# Mutations in a minibinder against a bacterial BFN domain-containing protein

The site on this bacterial BFN domain-containing protein posed a mixed chemical problem. Nonpolar side chains on a helix and neighbouring strands lay among charged and amide groups, which are costly to cover without supplying polar partners.

Target sequence: MNTSVIQVTVKGVMPTVNGCAVFLGNDDKVFVIYVDHSVGNAISMAINGVKKERPLTHDLISSMLIGLEAKISRIVINDKQESTFFARIFIEMSNEVDTKIIELDARPSDSIVLSLQNNVPIYVAEQVFTTTEDMSSILERVLKQQSDEQEGK

Starting 92-residue binder: MRRVEVEFPFSSDSIARVAEEGMDVLERELRRAGRADVLSAAFLGLLFYIDDIDEDDGVSASITFERIDADGRVVTMTFRKTPDDRLIVRIE

The predicted pose of the binder on its target:
């Protein structure tokens, strides 16, 4: 049995007082995951290229990987149990002889930050993606309303 | 400042449908009350609450959000579900 994956991108990040809604998807479907406020902020900063005055935890992880001559190749949101999503980070370590692939369990939120910081793809297991509900029209509505509010409507 | 309270039936078949129906009600009532300035925040509060409401404990705590409006005033939004499956949103 083969496990298929679907590539997704971050379509929107909507911070609230109590947390953050992260919209992930492709042209066909967008779904939502909810993360804590601090990691949601890190995702927003990574998307917008915000310069930080001091390194955050995810920046430190990326620096450690560079020091170990390792790199993130991709992340996969590979499971969902009830309302909780799970992810894996794939790390390549290469030397003159071999390439080793390391798979780490991680929170989807942390994985998304690292994907954006390291400019690597985000995947969702197909069986996970098919179980999610399409939130595309809802995202469009929120984005339109936010745009209208910025224009003073 | 005017307080707004909206109430609508809660359907459990689809979170997307509940969100669309709730957004329709929120938009209508907030625009009627002259509070379109907080619509996007109300939409996000609804989305966050709908995801949380799946816990079905029968003693649902209200969830309260705060934001600062354009005039620097605190706007409080309270979401709760009644035992008879209606969603109440209060904005003040």
């Amino acid at each position: 049995m083969n496990t298929s994956v679907i590539q997704v991108t971050v379509k929107g990040v909507m911070p609230t007082v109590n947390g953050c809604a992260v919209f992930l998807g492709n042209d066909d479907k967008v779904f939502v995951i909810y993360v804590d406020h601090s990691v949601g902020n890190a995702i927003s900063m990574a998307i917008n290229g915000v310069k930080k005055e001091r390194p955050l935890t995810h920046d430190l992880i990326s620096s450690m990987l560079i020091g170990l001559e390792a790199k993130i190749s991709r992340i996969v949101i590979n499971d969902k149990q009830e309302s909780t999503f799970f992810a894996r980070i794939f790390i390549e370590m290469s030397n003159e002889v071999d390439t080793k692939i390391i798979e780490l369990d991680a929170r989807p939120s942390d994985s998304i930050v690292l994907s954006l910081q390291n400019n690597v793809p985000i995947y969702v297991a197909e069986q996970v993606f098919t179980t999610t509900e399409d939130m595309s029209s809802i995202l469009e509505r929120v984005l339109k309303q936010q745009s209208d509010e910025q224009e003073g409507k | 400042m005017r307080r707004v309270e909206v109430e609508f039936p809660f359907s459990s078949d689809s979170i997307a449908r509940v969100a669309e129906e709730g957004m329709d009600v929120l938009e209508r009532e907030l625009r009627r009350a002259g509070r379109a300035d907080v619509l996007s925040a109300a939409f996000l509060g609804l989305l966050f609450y709908i995801d949380d409401i799946d816990e079905d404990d029968g003693v649902s705590a209200s969830i309260t959000f705060e934001r600062i409006d354009a005039d620097g005033r605190v706007v409080t939004m309270t979401f709760r579900k009644t035992p008879d499956d209606r969603l109440i949103v209060r904005i003040e």

All structures and binding effects described here were computed, not measured. Each mutant was made from the baseline, the best design up to that point.

## Met23 to Asp, Leu47 to Asn

Binder Met23 (helix 1) and Leu47 (helix 2) both lay against target Ile138, and also contacted target Arg141 and Tyr34, respectively. Introducing these mutations greatly decreased predicted affinity. No reliable complex emerged, possibly because polar groups covered Ile138 poorly.

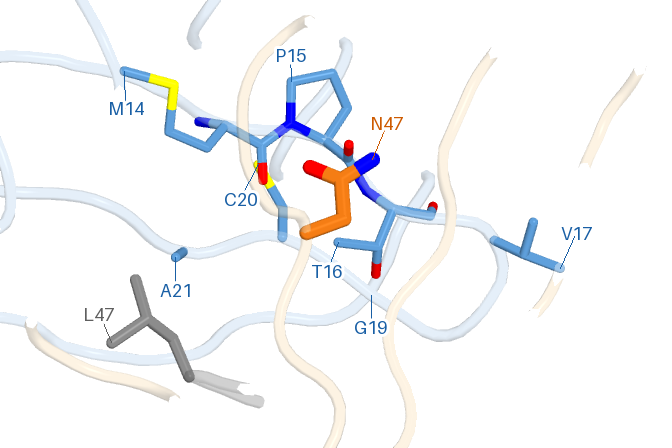
Leu47 to Asn is overlaid on the baseline pose, with the old side chain gray, the new orange and target residues, including Met14 and Ala21, blue. In every panel, a dashed line is a polar contact in that particular model; the text goes by what most predictions agree on, which may be fewer bonds.

## Ile15 to Asn, Asp24 to Tyr, Val38 to Arg, Asp51 to Tyr

Binder Ile15 made a backbone hydrogen bond to target Glu133, and Asp24 a salt bridge to target Arg141. In helix 2, Val38 grazed target Glu149 and Asp51 met target Tyr34. The mutant was predicted to bind far less tightly. Its placement was uncertain, but removing the salt bridge may have contributed.

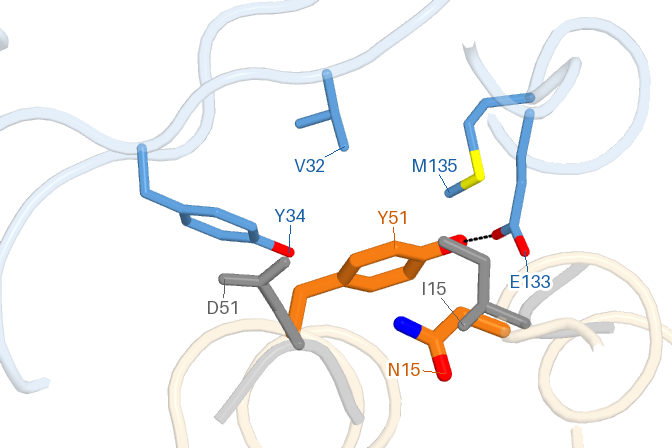
Asp51 to Tyr and Ile15 to Asn are shown with target Tyr34 and Glu133.

## Ser14 to Asp, Ile63 to Leu

Ser14, in a binder loop, hydrogen-bonded to target Glu133, while Ile63 in strand 2 brushed target Asn18. Relative to the baseline, computed affinity was sharply lowered. No dependable pose resulted, perhaps because Asp14 repelled the target glutamate.

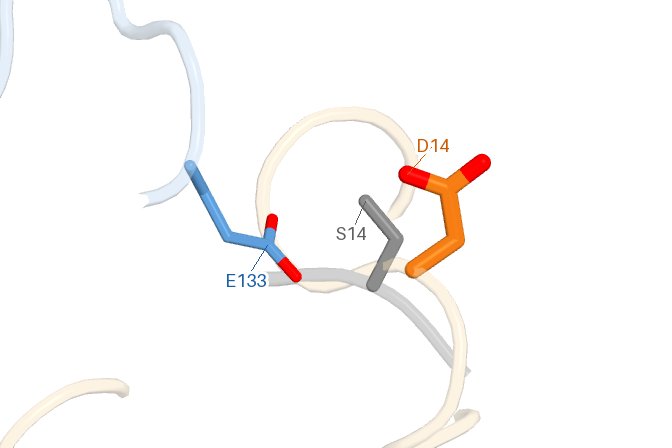
Ser14 to Asp is shown beside target Glu133.

## Glu20 to Pro, Asp24 to Ala, Leu47 to Lys, Glu66 to Gln

Binder Glu20 contacted target Ser137 and Ile138, Asp24 paired with target Arg141, Leu47 met target Tyr34 and Ile138, and Glu66 grazed target Val17. These mutations greatly decreased predicted affinity and left the pose unresolved. A helix-breaking proline and a partly buried lysine were both plausible causes.

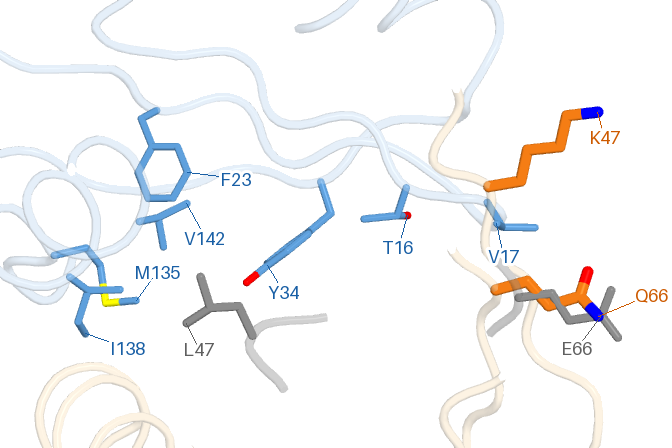
Leu47 to Lys and Glu66 to Gln are overlaid on the baseline pose with target Val17, Tyr34 and Ile138.

## Met23 to Phe, Ser40 to Leu

Binder Met23 touched target Ile138 and Arg141, while Ser40 in helix 2 lay against target Gln145 and Gln146 and hydrogen-bonded to Glu149. The mutant was predicted to bind more tightly and became the baseline.

Phe23 additionally reached target Val142 but lacked the backbone bond to Arg141. Leu40 kept both glutamine contacts and only the backbone bond to Glu149, and binder Arg31 lost its hydrogen bond to Gln145. Added nonpolar burial may have outweighed these losses.

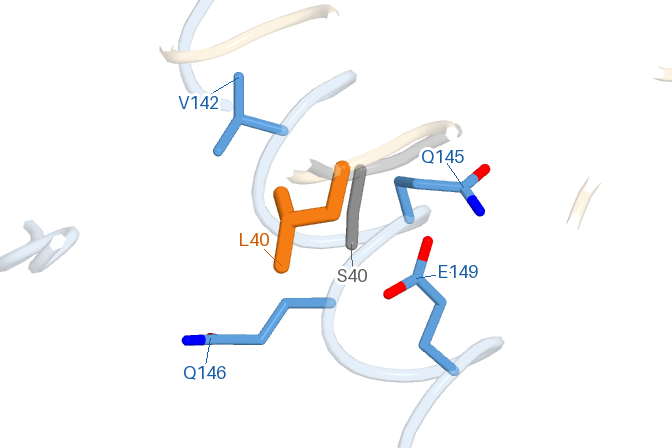
Ser40 to Leu is shown with target Val142, Gln145, Gln146 and Glu149.

## Ser14 to Asp, Leu40 to Asp

Binder Ser14 bonded to target Glu133, and Leu40 contacted target Gln145, Gln146 and Glu149. Computed affinity fell steeply, and no credible complex formed. Each new carboxylate would have neighboured a target glutamate, suggesting repulsion.

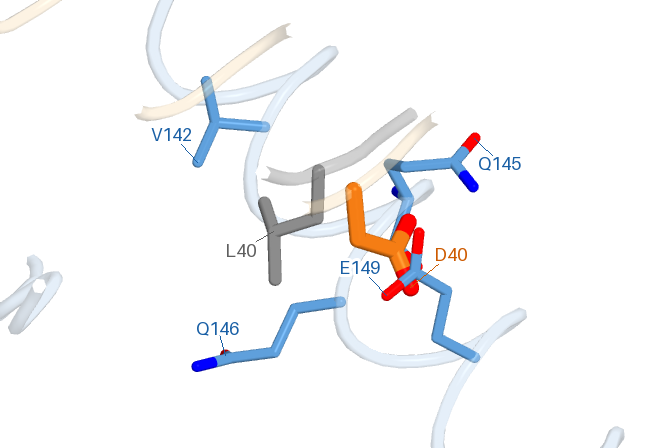
Leu40 to Asp is overlaid on the baseline pose near target Gln145, Gln146 and Glu149.

## Ala16 to Asn, Ala36 to His

Binder Ala16 sat against target Glu133 with a backbone hydrogen bond, while Ala36 skimmed target Gln145 and Glu149. Introducing the pair greatly decreased predicted affinity. The larger side chains may have crowded the interface, but no reliable pose was available to confirm this.

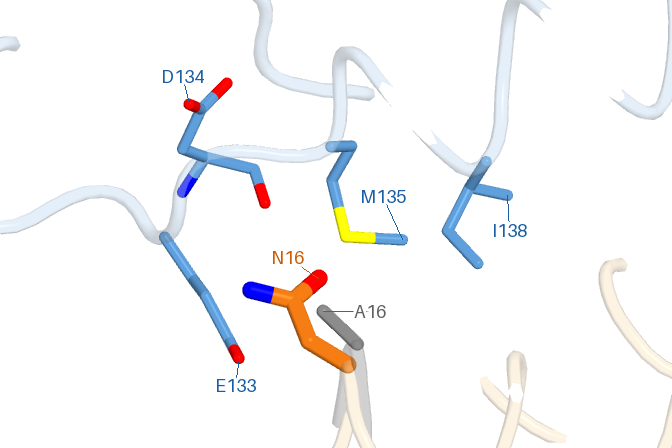
Ala16 to Asn is overlaid on the baseline pose near target Glu133, Met135 and Ile138.

## Phe65 to Glu

Binder Phe65 in strand 2 had initially touched target Asn18 but made no persistent contact in this baseline. The mutant was predicted to bind more tightly and was carried forward. Glu65 also lacked a persistent contact here, so the contacts did not explain the gain.

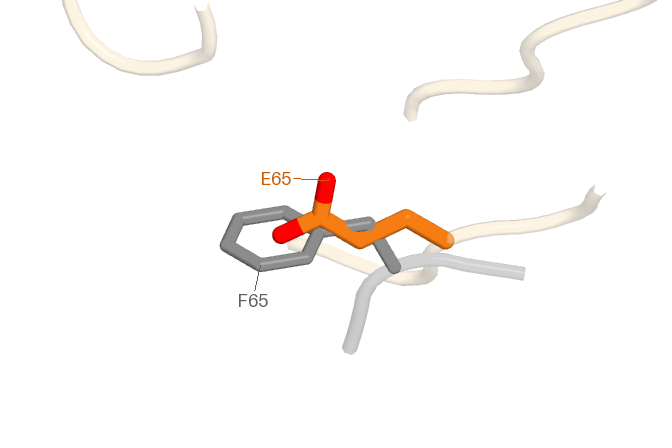
Phe65 to Glu is shown with no target residue near enough to draw.

## Phe23 to Met, Leu30 to Ala, Glu55 to Lys, Asp56 to Lys

Binder Phe23 covered target Ile138, Arg141 and Val142, whereas the other three residues had no consistent target partner. Computed affinity was raised, and all four mutations entered the baseline.

Met23 gave up Val142 and restored the backbone bond to Arg141, and Lys55 brushed target Tyr34, Glu82 and Ser83. Binder Arg31 and Asp54 gained hydrogen bonds to target Gln145 and Ser83, respectively. Less negative charge near Glu82 may have helped, although no mutation was isolated.

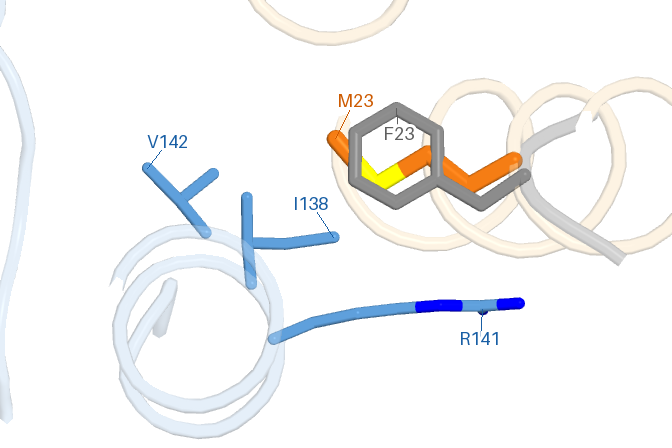
Phe23 to Met is shown with target Ile138, Arg141 and Val142.

## Leu47 to Val

Binder Leu47 rested against target Tyr34 and Ile138, with a backbone hydrogen bond to the tyrosine. Introducing valine decreased predicted affinity. Only the hydrogen bond survived, suggesting that the shorter side chain could not reach the nonpolar surface.

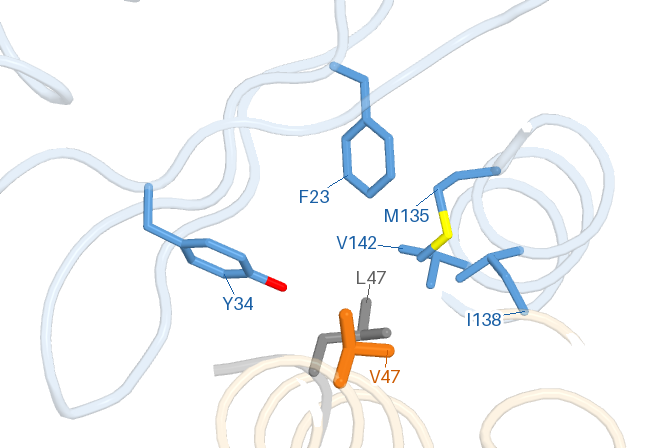
Leu47 to Val is shown with target Phe23, Tyr34 and Ile138.

## Glu20 to Ala, Asp24 to Glu

Binder Glu20 hydrogen-bonded to target Ser137 and touched Ile138, while Asp24 formed a salt bridge with target Arg141. The mutant was predicted to bind about as tightly as the baseline, which was retained. Both new residues made only glancing contacts, and binder Asp54 lost its bond to target Ser83. These polar interactions apparently added little, perhaps because water competed for them.

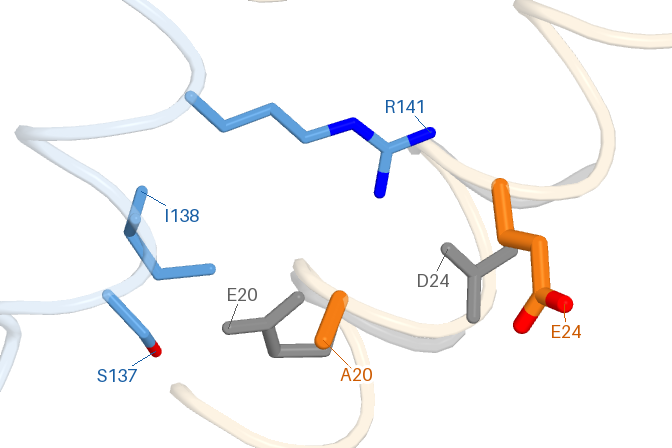
Glu20 to Ala and Asp24 to Glu are shown with target Ser137, Ile138 and Arg141.

## Ala36 to Val, Leu39 to Ala, Leu40 to Gln, Phe43 to Ile

All four residues of binder helix 2 touched target Gln145, Ala36 only lightly, and both leucines made backbone bonds to target Glu149. Computed affinity was much lower, with no trustworthy pose. Replacing the large nonpolar side chains probably spoiled the fit between the helices.

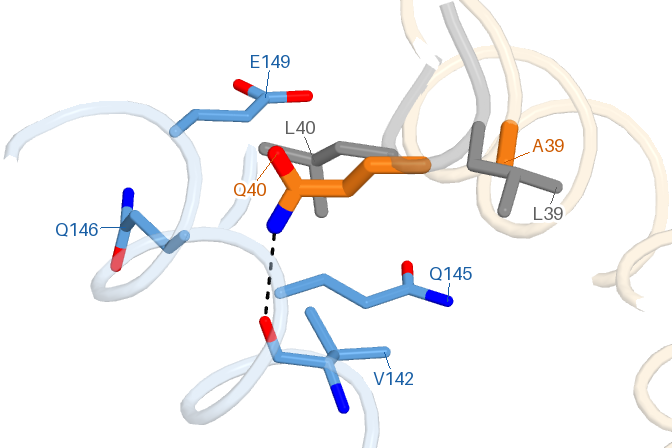
Leu40 to Gln and Leu39 to Ala are shown with target Gln145, Gln146 and Glu149.

## Ser14 to His, Leu40 to Phe, Leu44 to Gln, Asp51 to Ala

Binder Ser14 bonded to target Glu133, Leu40 lay along the target helix, Leu44 touched target Met14, Thr16 and Val142, and Asp51 met target Tyr34. These mutations greatly decreased predicted affinity.

His14 merely grazed Glu133, and Gln44 traded its packing for a hydrogen bond to the backbone of target Pro15. These losses seemingly dominated, although Ala51 still met Tyr34 and binder Phe40 and Phe43 reached Val142.

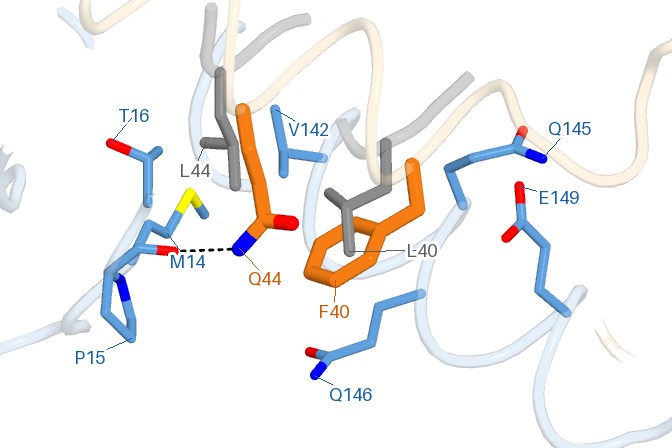
Leu40 to Phe and Leu44 to Gln are shown with target Met14, Pro15, Val142 and Gln146.

## Leu47 to Ala, Glu65 to Tyr

Binder Leu47 contacted target Tyr34 and Ile138, and in this baseline Glu65 touched target Val17 and hydrogen-bonded to Asn18. The mutant was predicted to bind far less tightly and could not be placed reliably. Lost packing at position 47 would fit the valine result, though Tyr65 may also have contributed.

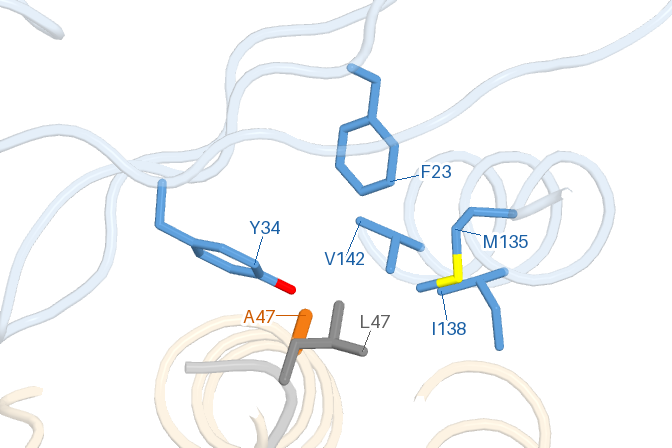
Leu47 to Ala is overlaid on the baseline pose near target Tyr34 and Ile138.

## Ile50 to Leu, Thr78 to His

Neither binder Ile50 (helix 2) nor Thr78 (strand 3) consistently touched the target. Relative to the baseline, computed affinity was raised, and both mutations were kept.

The new residues also lacked lasting contacts, suggesting an indirect shift of helix 2. Binder Phe43 gained target Arg141, and Phe48 gained target Cys20 and Ala21. Meanwhile, binder Leu44 left target Val142, and Arg31 and Leu47 lost their hydrogen bonds to the target.

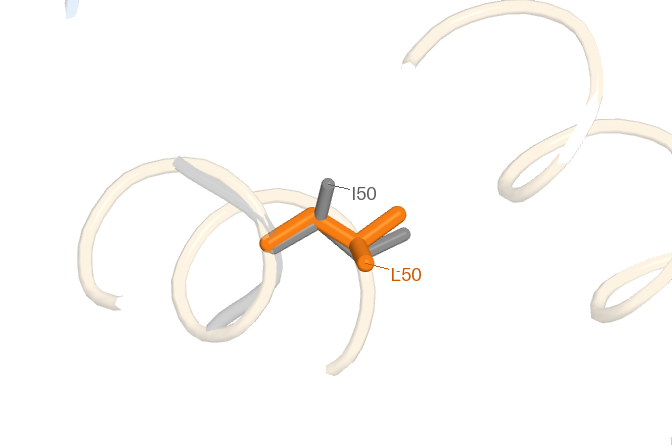
Ile50 to Leu is shown with no target residue close enough to include.

## The final design and what the predictions favored

That last mutant was the best overall, with a confidently modelled interface and far better predicted binding than the start. It carried Ser40 to Leu, Phe65 to Glu, Leu30 to Ala, Glu55 to Lys, Asp56 to Lys, Ile50 to Leu and Thr78 to His.

Final sequence: MRRVEVEFPFSSDSIARVAEEGMDVLEREARRAGRADVLLAAFLGLLFYLDDIDKKDGVSASITEERIDADGRVVTMHFRKTPDDRLIVRIE

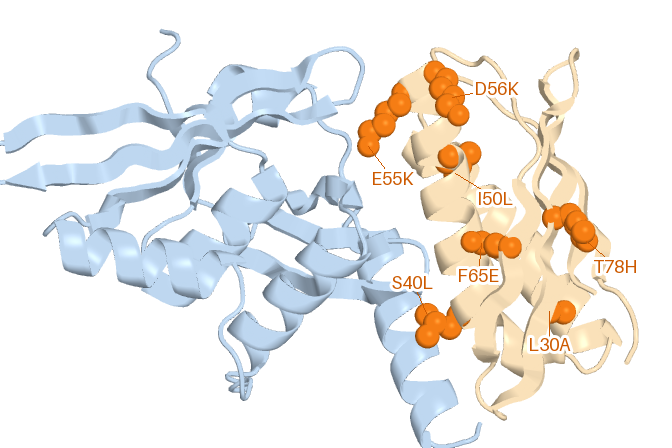
The final complex is shown with the target pale blue, the binder pale orange and side chains differing from the start as orange spheres.

The predictions favored a large nonpolar face on binder helix 2: Leu39, Leu40 and Phe43 along the target helix, Leu44 and Phe48 on its strands, and Leu47 against target Tyr34 and Ile138. The evidence was clearest at position 47, where even valine appeared too short. Binder position 23 accepted Met or Phe.

Around this face, the favored designs kept small Ser14 and Ala16 beside target Glu133, Lys55 near target Ser83, and Glu65 near target Asn18, whereas the polar contacts of binder Glu20 and Asp24 seemed dispensable. Mostly on the evidence of combined mutations, the predictions argued against acids at binder positions 14 and 40, extra bulk at 16, and polar or shortened side chains at 23, 44 and 47.